The target is the transcriptional regulator RcsA from Yersiniaceae: MSAIIVDQCHFTRLALLTTLLEMSQPSQDVLAVKTLADLHDNMALVQPQVVFINEACFCRQPESATRLRQMIAAAPQVQFVIFIDREPLHYREFVAIGPNIVLLPKTARPHTLRPFLALACPEHAVAPPAAPLSLSASEHRVLAMWMAGQPTPAISARLNIHRKTVSLYKGNIKRKVGSQSKQVIHHVARLVEQLTNGIPIQPR

The starting design is a 79-residue minibinder: GKTALEKLRDYINNSPLKEELIPLMFIIEGPADAKDIEGLERIVKIFKARLPLLNKEEREGLEGIIKILEEEIERLKAQ

Computed backbone of the complex, before any changes:
């Protein structure tokens, strides 16, 4: 019954460790490390219920991202919480990108963070509610062209659909990701590609 | 006057370590809002214990936070 915190920032590790200790976790049940290599070395020994990872530990390092993806796939019982540097999420406090993966801003409010911290404490554990991000086939096609820099008229022409329909699909994508920002949506989409098998297509 | 939380936010916002120091507010806000002298003293002790592990810039950043917390503790004790 434990947590691992992966962040190069001393202050992030300190804040999370202190909060977990105040939630009646013995310090021996919580491990704070700087790197994914240290996470990998300690996963089997610690057997954590939740892992908090700063995206800086992997997002610019394809080998690190691949390693993390493999660790997540091998540990479906572990909740992974990825701190992202890009803000804000306008419509959500966090985004689920897989059954056991959520993205959370580093400046998340304490009430948003506490349910994930509570997973380290079984007597306080409450499953965070969220369906993972999924898109329709049309939304996938629009997203791919939009993130490649194509403007609405070009997408409309390429897909042979009205510009109004393209705008509606963009609106749907914004709501599903939880942000009005193209930059944040691009970043979330990239993290999904790095850490999962891609955004699932909605059944139907 | 500014509250201790307002002083802390101003200090952090003007720090070269702004993004790194923000997470410390997760553990400070509760005790500070509650005016919990014992809680604030525990936080200061924890922060001071971390100082030897930090580089110069990080130490200076955390010491500024500690100073604001110590001033608030003294203010609360004087009431």

The site centres on a target helix that presents His10, Phe11, Leu14 and Ala15, beside a loop carrying Lys106 and Thr107 and a hydrophobic patch at Pro110 and Leu113. The binder lays helix 2 across these features, while helices 3 and 4 close around target Phe11 and Leu14. All structures and binding effects here are computed, not measured. Each mutant is made from the working design, the best one so far.

## Mutant 1: E19D/L54W/L62Y

Binder Glu19 grazes target Lys106, Leu54 rests on His10 and Phe11, and Leu62 also meets Phe11. The binder bearing E19D/L54W/L62Y is predicted to stick far worse than the working design. No reliable pose emerges, but two larger aromatics may crowd Phe11.

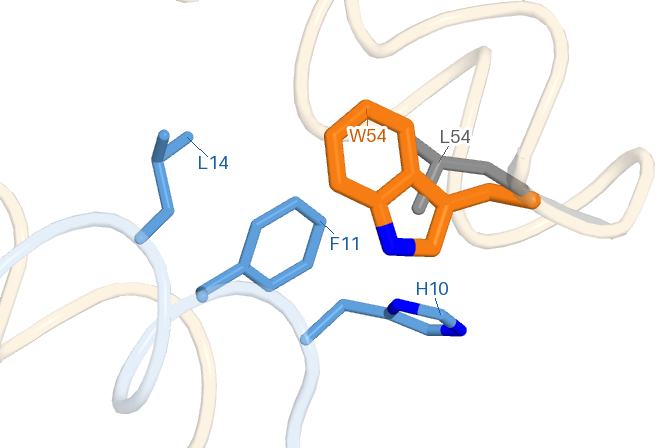
L54W overlaid on the earlier pose near target His10, Phe11 and Leu14, with the old side chain gray, the new one orange and target residues blue. Throughout, dashed lines are the polar contacts of just the one model drawn; the description keeps to bonds found in a majority of the models.

## Mutant 2: P23I/F47A/E58V

Binder Pro23, Phe47 and Glu58 touch target Thr12, Leu14 and Phe11, respectively. With these mutations, the binder is expected to bind more loosely. Its placement is uncertain, so contacts cannot explain the loss.

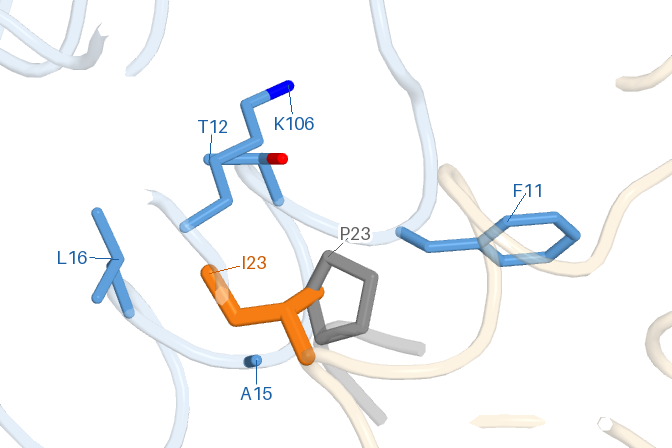
P23I near target Phe11, Thr12 and Lys106.

## Mutant 3: E20G/L21Y/I28F

On binder helix 2, Glu20 meets target Cys9, Leu21 meets Phe11, and Ile28 has no steady partner. For binding, this combination is modelled as detrimental. The pose is unresolved; glycine may loosen the helix, or tyrosine may fit poorly against Phe11.

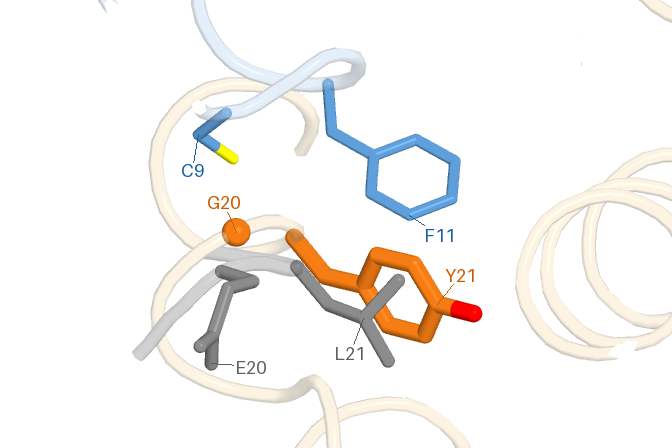
E20G/L21Y beside target Cys9 and Phe11.

## Mutant 4: L21V/P23Q/L24W

Binder Leu21 and Leu24 both lean on target Phe11, and Pro23 on Thr12. The mutant is predicted to show much weaker binding than the working design. It has no dependable pose, perhaps because resizing both leucines spoils the fit around Phe11.

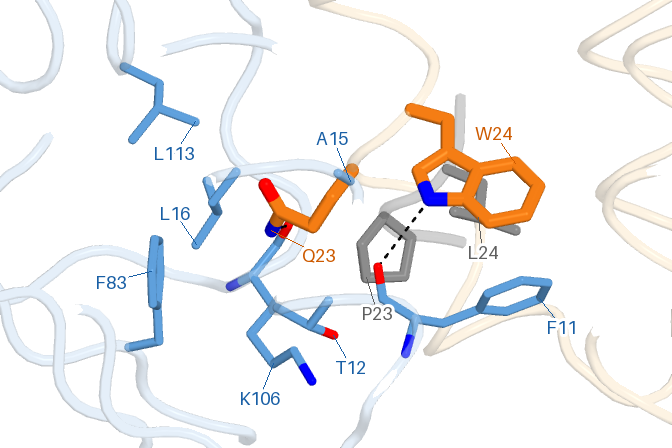
P23Q/L24W near target Phe11, Thr12 and Ala15.

## Mutant 5: I27M/R50N

Binder Ile27, on helix 2, touches target Ala15, Thr18 and Thr19, while Arg50, on helix 3, lies against Leu14. The binder bearing I27M/R50N is predicted to stick far better, and becomes the working design.

Met27 covers target Leu14, Ala15 and Thr18. Asn50 keeps the Leu14 contact and hydrogen-bonds to His10, which binder Leu53 now touches too. Flexible methionine may settle better against the target helix while the short amide adds a polar anchor, though their contributions cannot be separated.

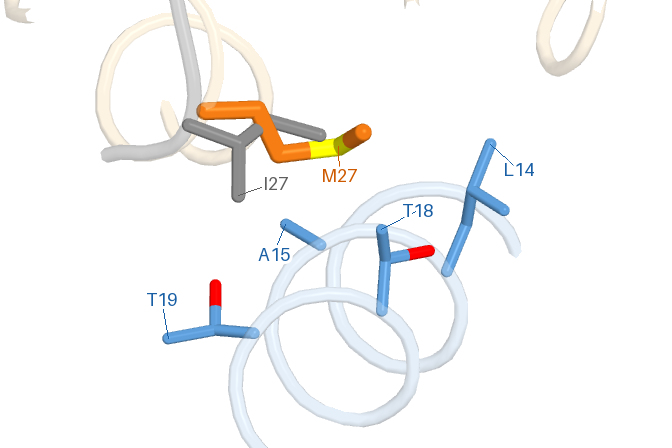
I27M against target Leu14, Ala15, Thr18 and Thr19.

## Mutant 6: L24A/F26I

Binder Leu24 contacts target Phe11, and Phe26 spans Thr19, Pro110, Leu113 and Leu117. Once both are mutated, the binder is expected to bind far more loosely. No convincing pose remains; the smaller side chains probably bury less hydrophobic surface.

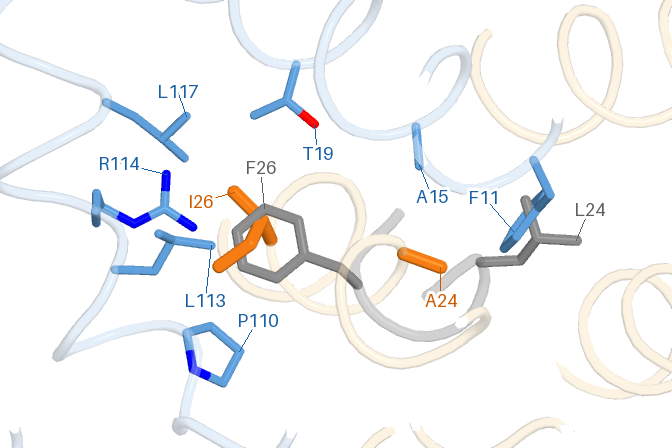
L24A/F26I near target Phe11, Pro110 and Leu113.

## Mutant 7: L21F/L54F/E58S

Binder Leu21, Leu54 and Glu58 surround target Phe11, with Leu54 also reaching His10. For predicted binding, the combination is strongly detrimental. Without a trustworthy pose, crowding of Phe11 by two new rings is only a guess.

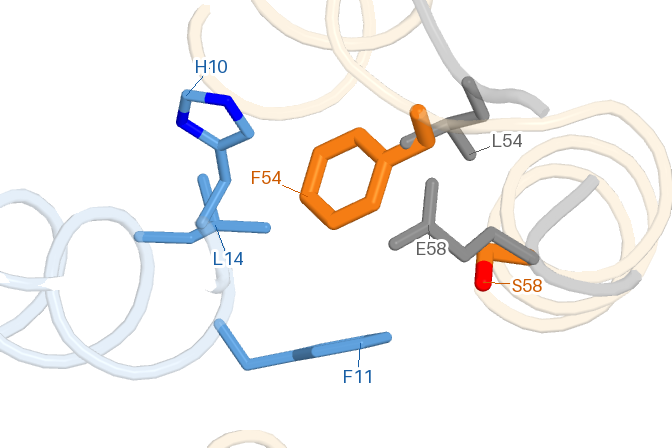
L54F/E58S near target His10, Phe11 and Leu14.

## Mutant 8: R9Y/E19M

Neither Arg9, on binder helix 1, nor Glu19, on helix 2, holds a steady target contact. R9Y/E19M is expected to show stronger binding, and both mutations join the working design.

Tyr9 hydrogen-bonds to target Arg109, and Met19 lies across Asp85, Lys106 and Thr107. Binder Pro23 also gains Lys106. The benefit plausibly comes from extending the interface onto these loops, and perhaps from removing a negative charge near Asp85.

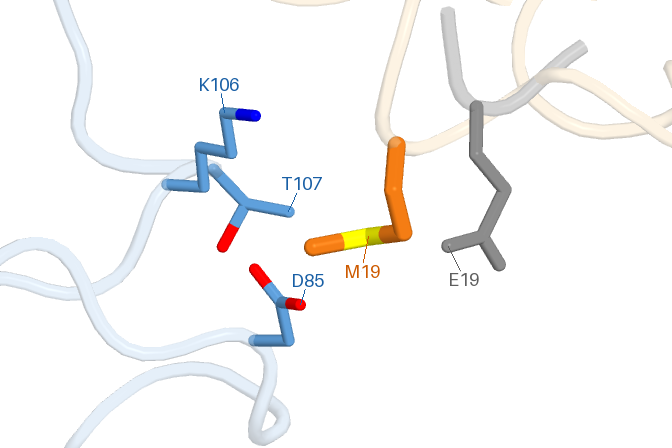
E19M beside target Asp85, Lys106 and Thr107.

## Mutant 9: L24Y/F26I/F47E

Binder Leu24 touches target Phe11, Phe26 covers Leu16, Pro110 and Leu113, and Phe47 meets Leu14. The binder bearing these mutations is predicted to stick worse than the working design.

Tyr24 adds target Leu14 and Ala15, and Ile26 makes a backbone hydrogen bond to Arg114. However, Glu47 and Met27 lose Leu14, and the Asn50 bond to His10 disappears. The weakened grip on that helix seemingly outweighs the additions.

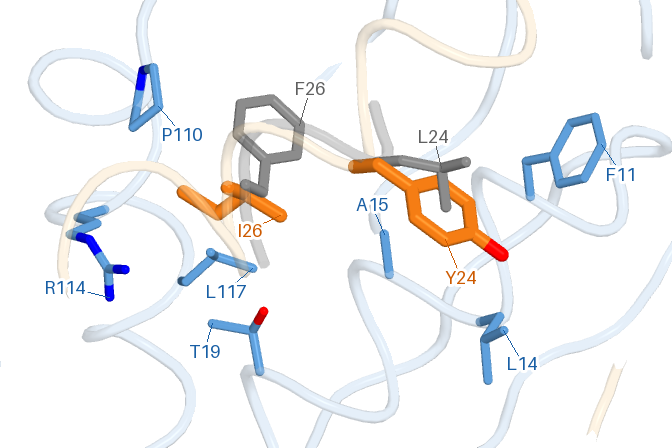
L24Y/F26I near target Phe11, Leu14, Pro110 and Arg114.

## Mutant 10: M19K/I22E

Binder Met19 covers target Asp85, Lys106 and Thr107, and Ile22 shares Thr107. With M19K/I22E in place, modelled binding is looser. Lys19 finds no stable partner, Glu22 only brushes Thr107, and Pro23 loses Lys106. Although polar, these target loops appear to prefer uncharged packing here.

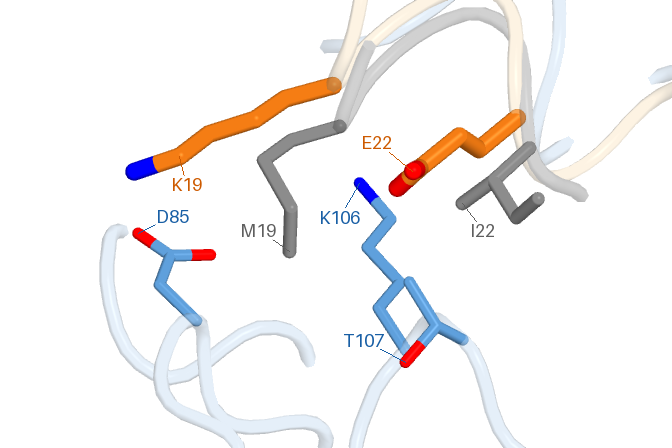
M19K/I22E beside target Asp85, Lys106 and Thr107.

## Mutant 11: E29W/I46Y

Binder Glu29 forms a salt bridge with target Arg109 and touches Pro110, while Ile46 skims Leu14 and Thr18. For binding, the pair is computed to be severely detrimental. The pose is uncertain, but either bulky ring might prevent proper seating.

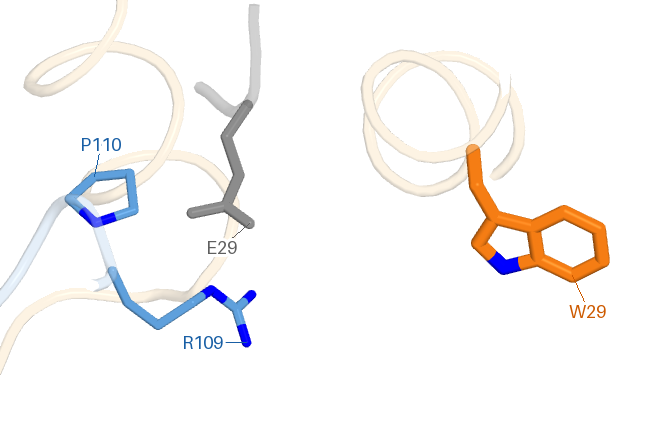
E29W overlaid on the earlier pose beside target Arg109 and Pro110.

## Mutant 12: E29L/N50M/L54R

Binder Glu29 pairs with target Arg109, Asn50 bonds to His10, and Leu54 touches His10 and Phe11. This mutant is predicted to show weaker binding than the working design.

Leu29 keeps only target Pro110, Met50 rests on Phe11 and Leu14, and Arg54 now bonds to His10. That bond may not repay the two lost polar interactions, especially as binder Met19 and Pro23 also release Lys106.

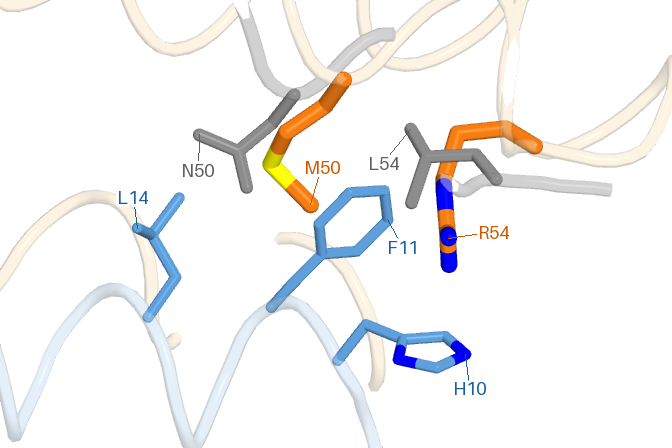
N50M/L54R near target His10, Phe11 and Leu14.

## Mutant 13: P23N/L54S

Binder Pro23 touches target Thr12 and Lys106, and Leu54 reaches from its loop to His10 and Phe11. The binder bearing P23N/L54S is predicted to stick about as well as the working design, which stays unchanged. Asn23 hydrogen-bonds to Thr12 and the Lys106 backbone, while Ser54 nearly loses contact. Gains and losses may cancel, or both may be small.

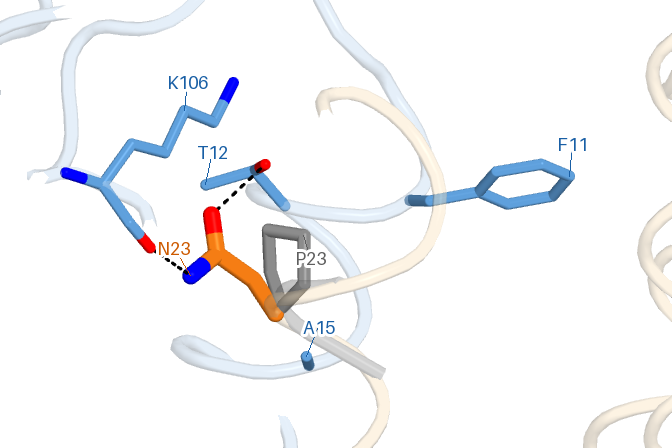
P23N beside target Thr12 and Lys106.

## Mutant 14: L21I/I46A

Binder Leu21 sits against target Phe11, and Ile46 lightly touches Leu14 and Thr18. Once these are mutated, the binder is expected to hold more loosely. Ile21 retains Phe11, but Ala46 has no steady contact and binder Met19 loses Lys106. Altered branching at 21 or lost support at 46 could be responsible.

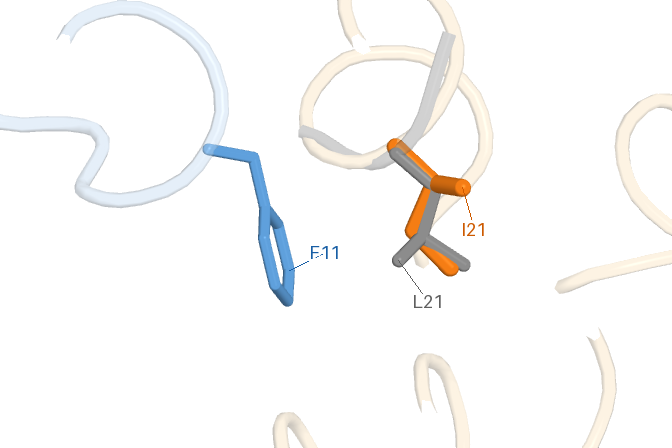
L21I against target Phe11.

## Mutant 15: E20V/E29M

Binder Glu20 touches target Cys9, and Glu29 engages Arg109 and Pro110. For predicted binding, E20V/E29M is roughly neutral, and it is not kept. Val20 shifts to Phe11, and Met29 retains Pro110 without the salt bridge, suggesting that the bridge is dispensable or can be compensated.

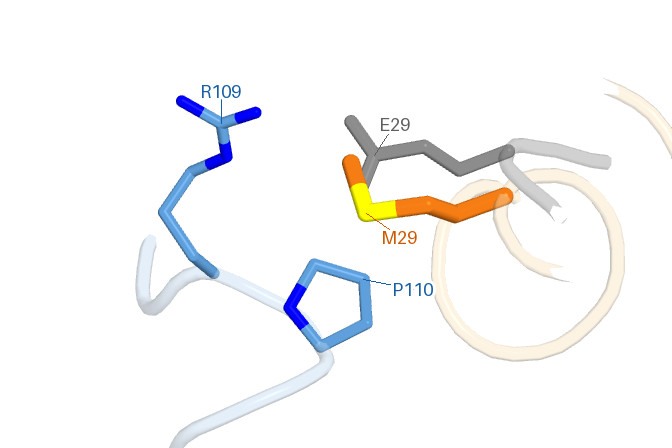
E29M beside target Arg109 and Pro110.

## Mutant 16: I22H/F26M/L54S

Binder Ile22 meets target Thr107, Phe26 covers Leu16, Pro110 and Leu113, and Leu54 contacts His10 and Phe11. The mutant is expected to show stronger binding, and becomes the working design.

His22 keeps target Thr107, Met26 lies along Pro110, Leu113 and Arg114, and Ser54 hardly reaches the target. Binder Met19 gains Arg86, and Ile46 settles on Leu14. Since L54S also appears in a neutral mutant, positions 22 and 26 are likelier sources of the gain, though neither is tested alone.

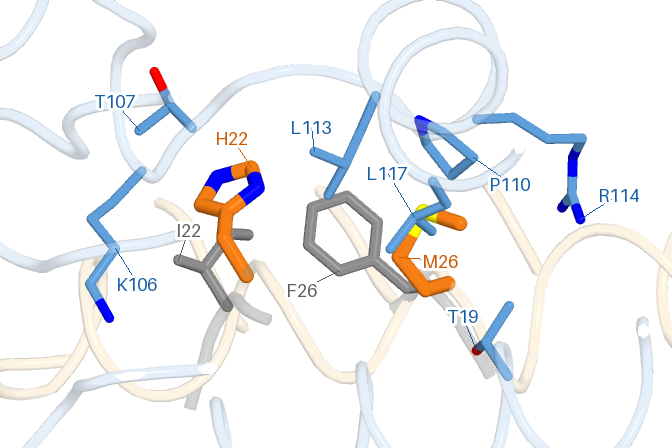
I22H/F26M near target Thr107, Pro110, Leu113 and Arg114.

## The design and its target

The best design overall carries R9Y/E19M/I22H/F26M/I27M/R50N/L54S and is predicted to bind far better than the start: GKTALEKLYDYINNSPLKMELHPLMMMIEGPADAKDIEGLERIVKIFKANLPLSNKEEREGLEGIIKILEEEIERLKAQ

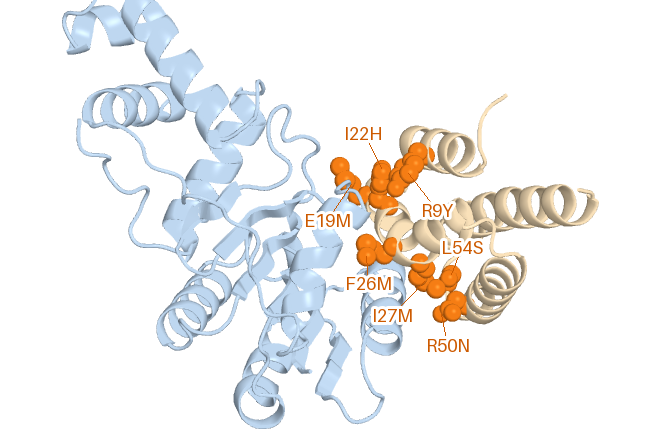
The final complex, with the target pale blue, the binder pale orange and side chains that differ from the start as orange spheres.

The predictions favor a snug aliphatic collar around target Phe11, made from binder Leu21, Leu24 and Leu62, with Glu58 alongside. On the same target helix, they favor flexible Met27 against Ala15 and Thr18, hydrophobic Ile46 and Phe47 over Leu14, and a short hydrogen-bonding Asn50 at His10.

Across the rest of the site, the preferred binder puts Met26 on the Pro110 patch, Met19 and His22 against Thr107 and its surroundings, and Tyr9 against Arg109. Binder Lys18 adds a salt bridge to target Glu87. Binder positions 20, 23 and 29 accept some substitutions, and 54 can be small and polar.

Because every mutant combines changes, the cautions for individual residues are inferences. The predictions disfavor reshaping binder Leu21 or Leu24, stripping hydrophobic bulk from 46 or 47, isoleucine at 26, charges at 19 and 22, and large aromatics at 29, 46, 54 or 62.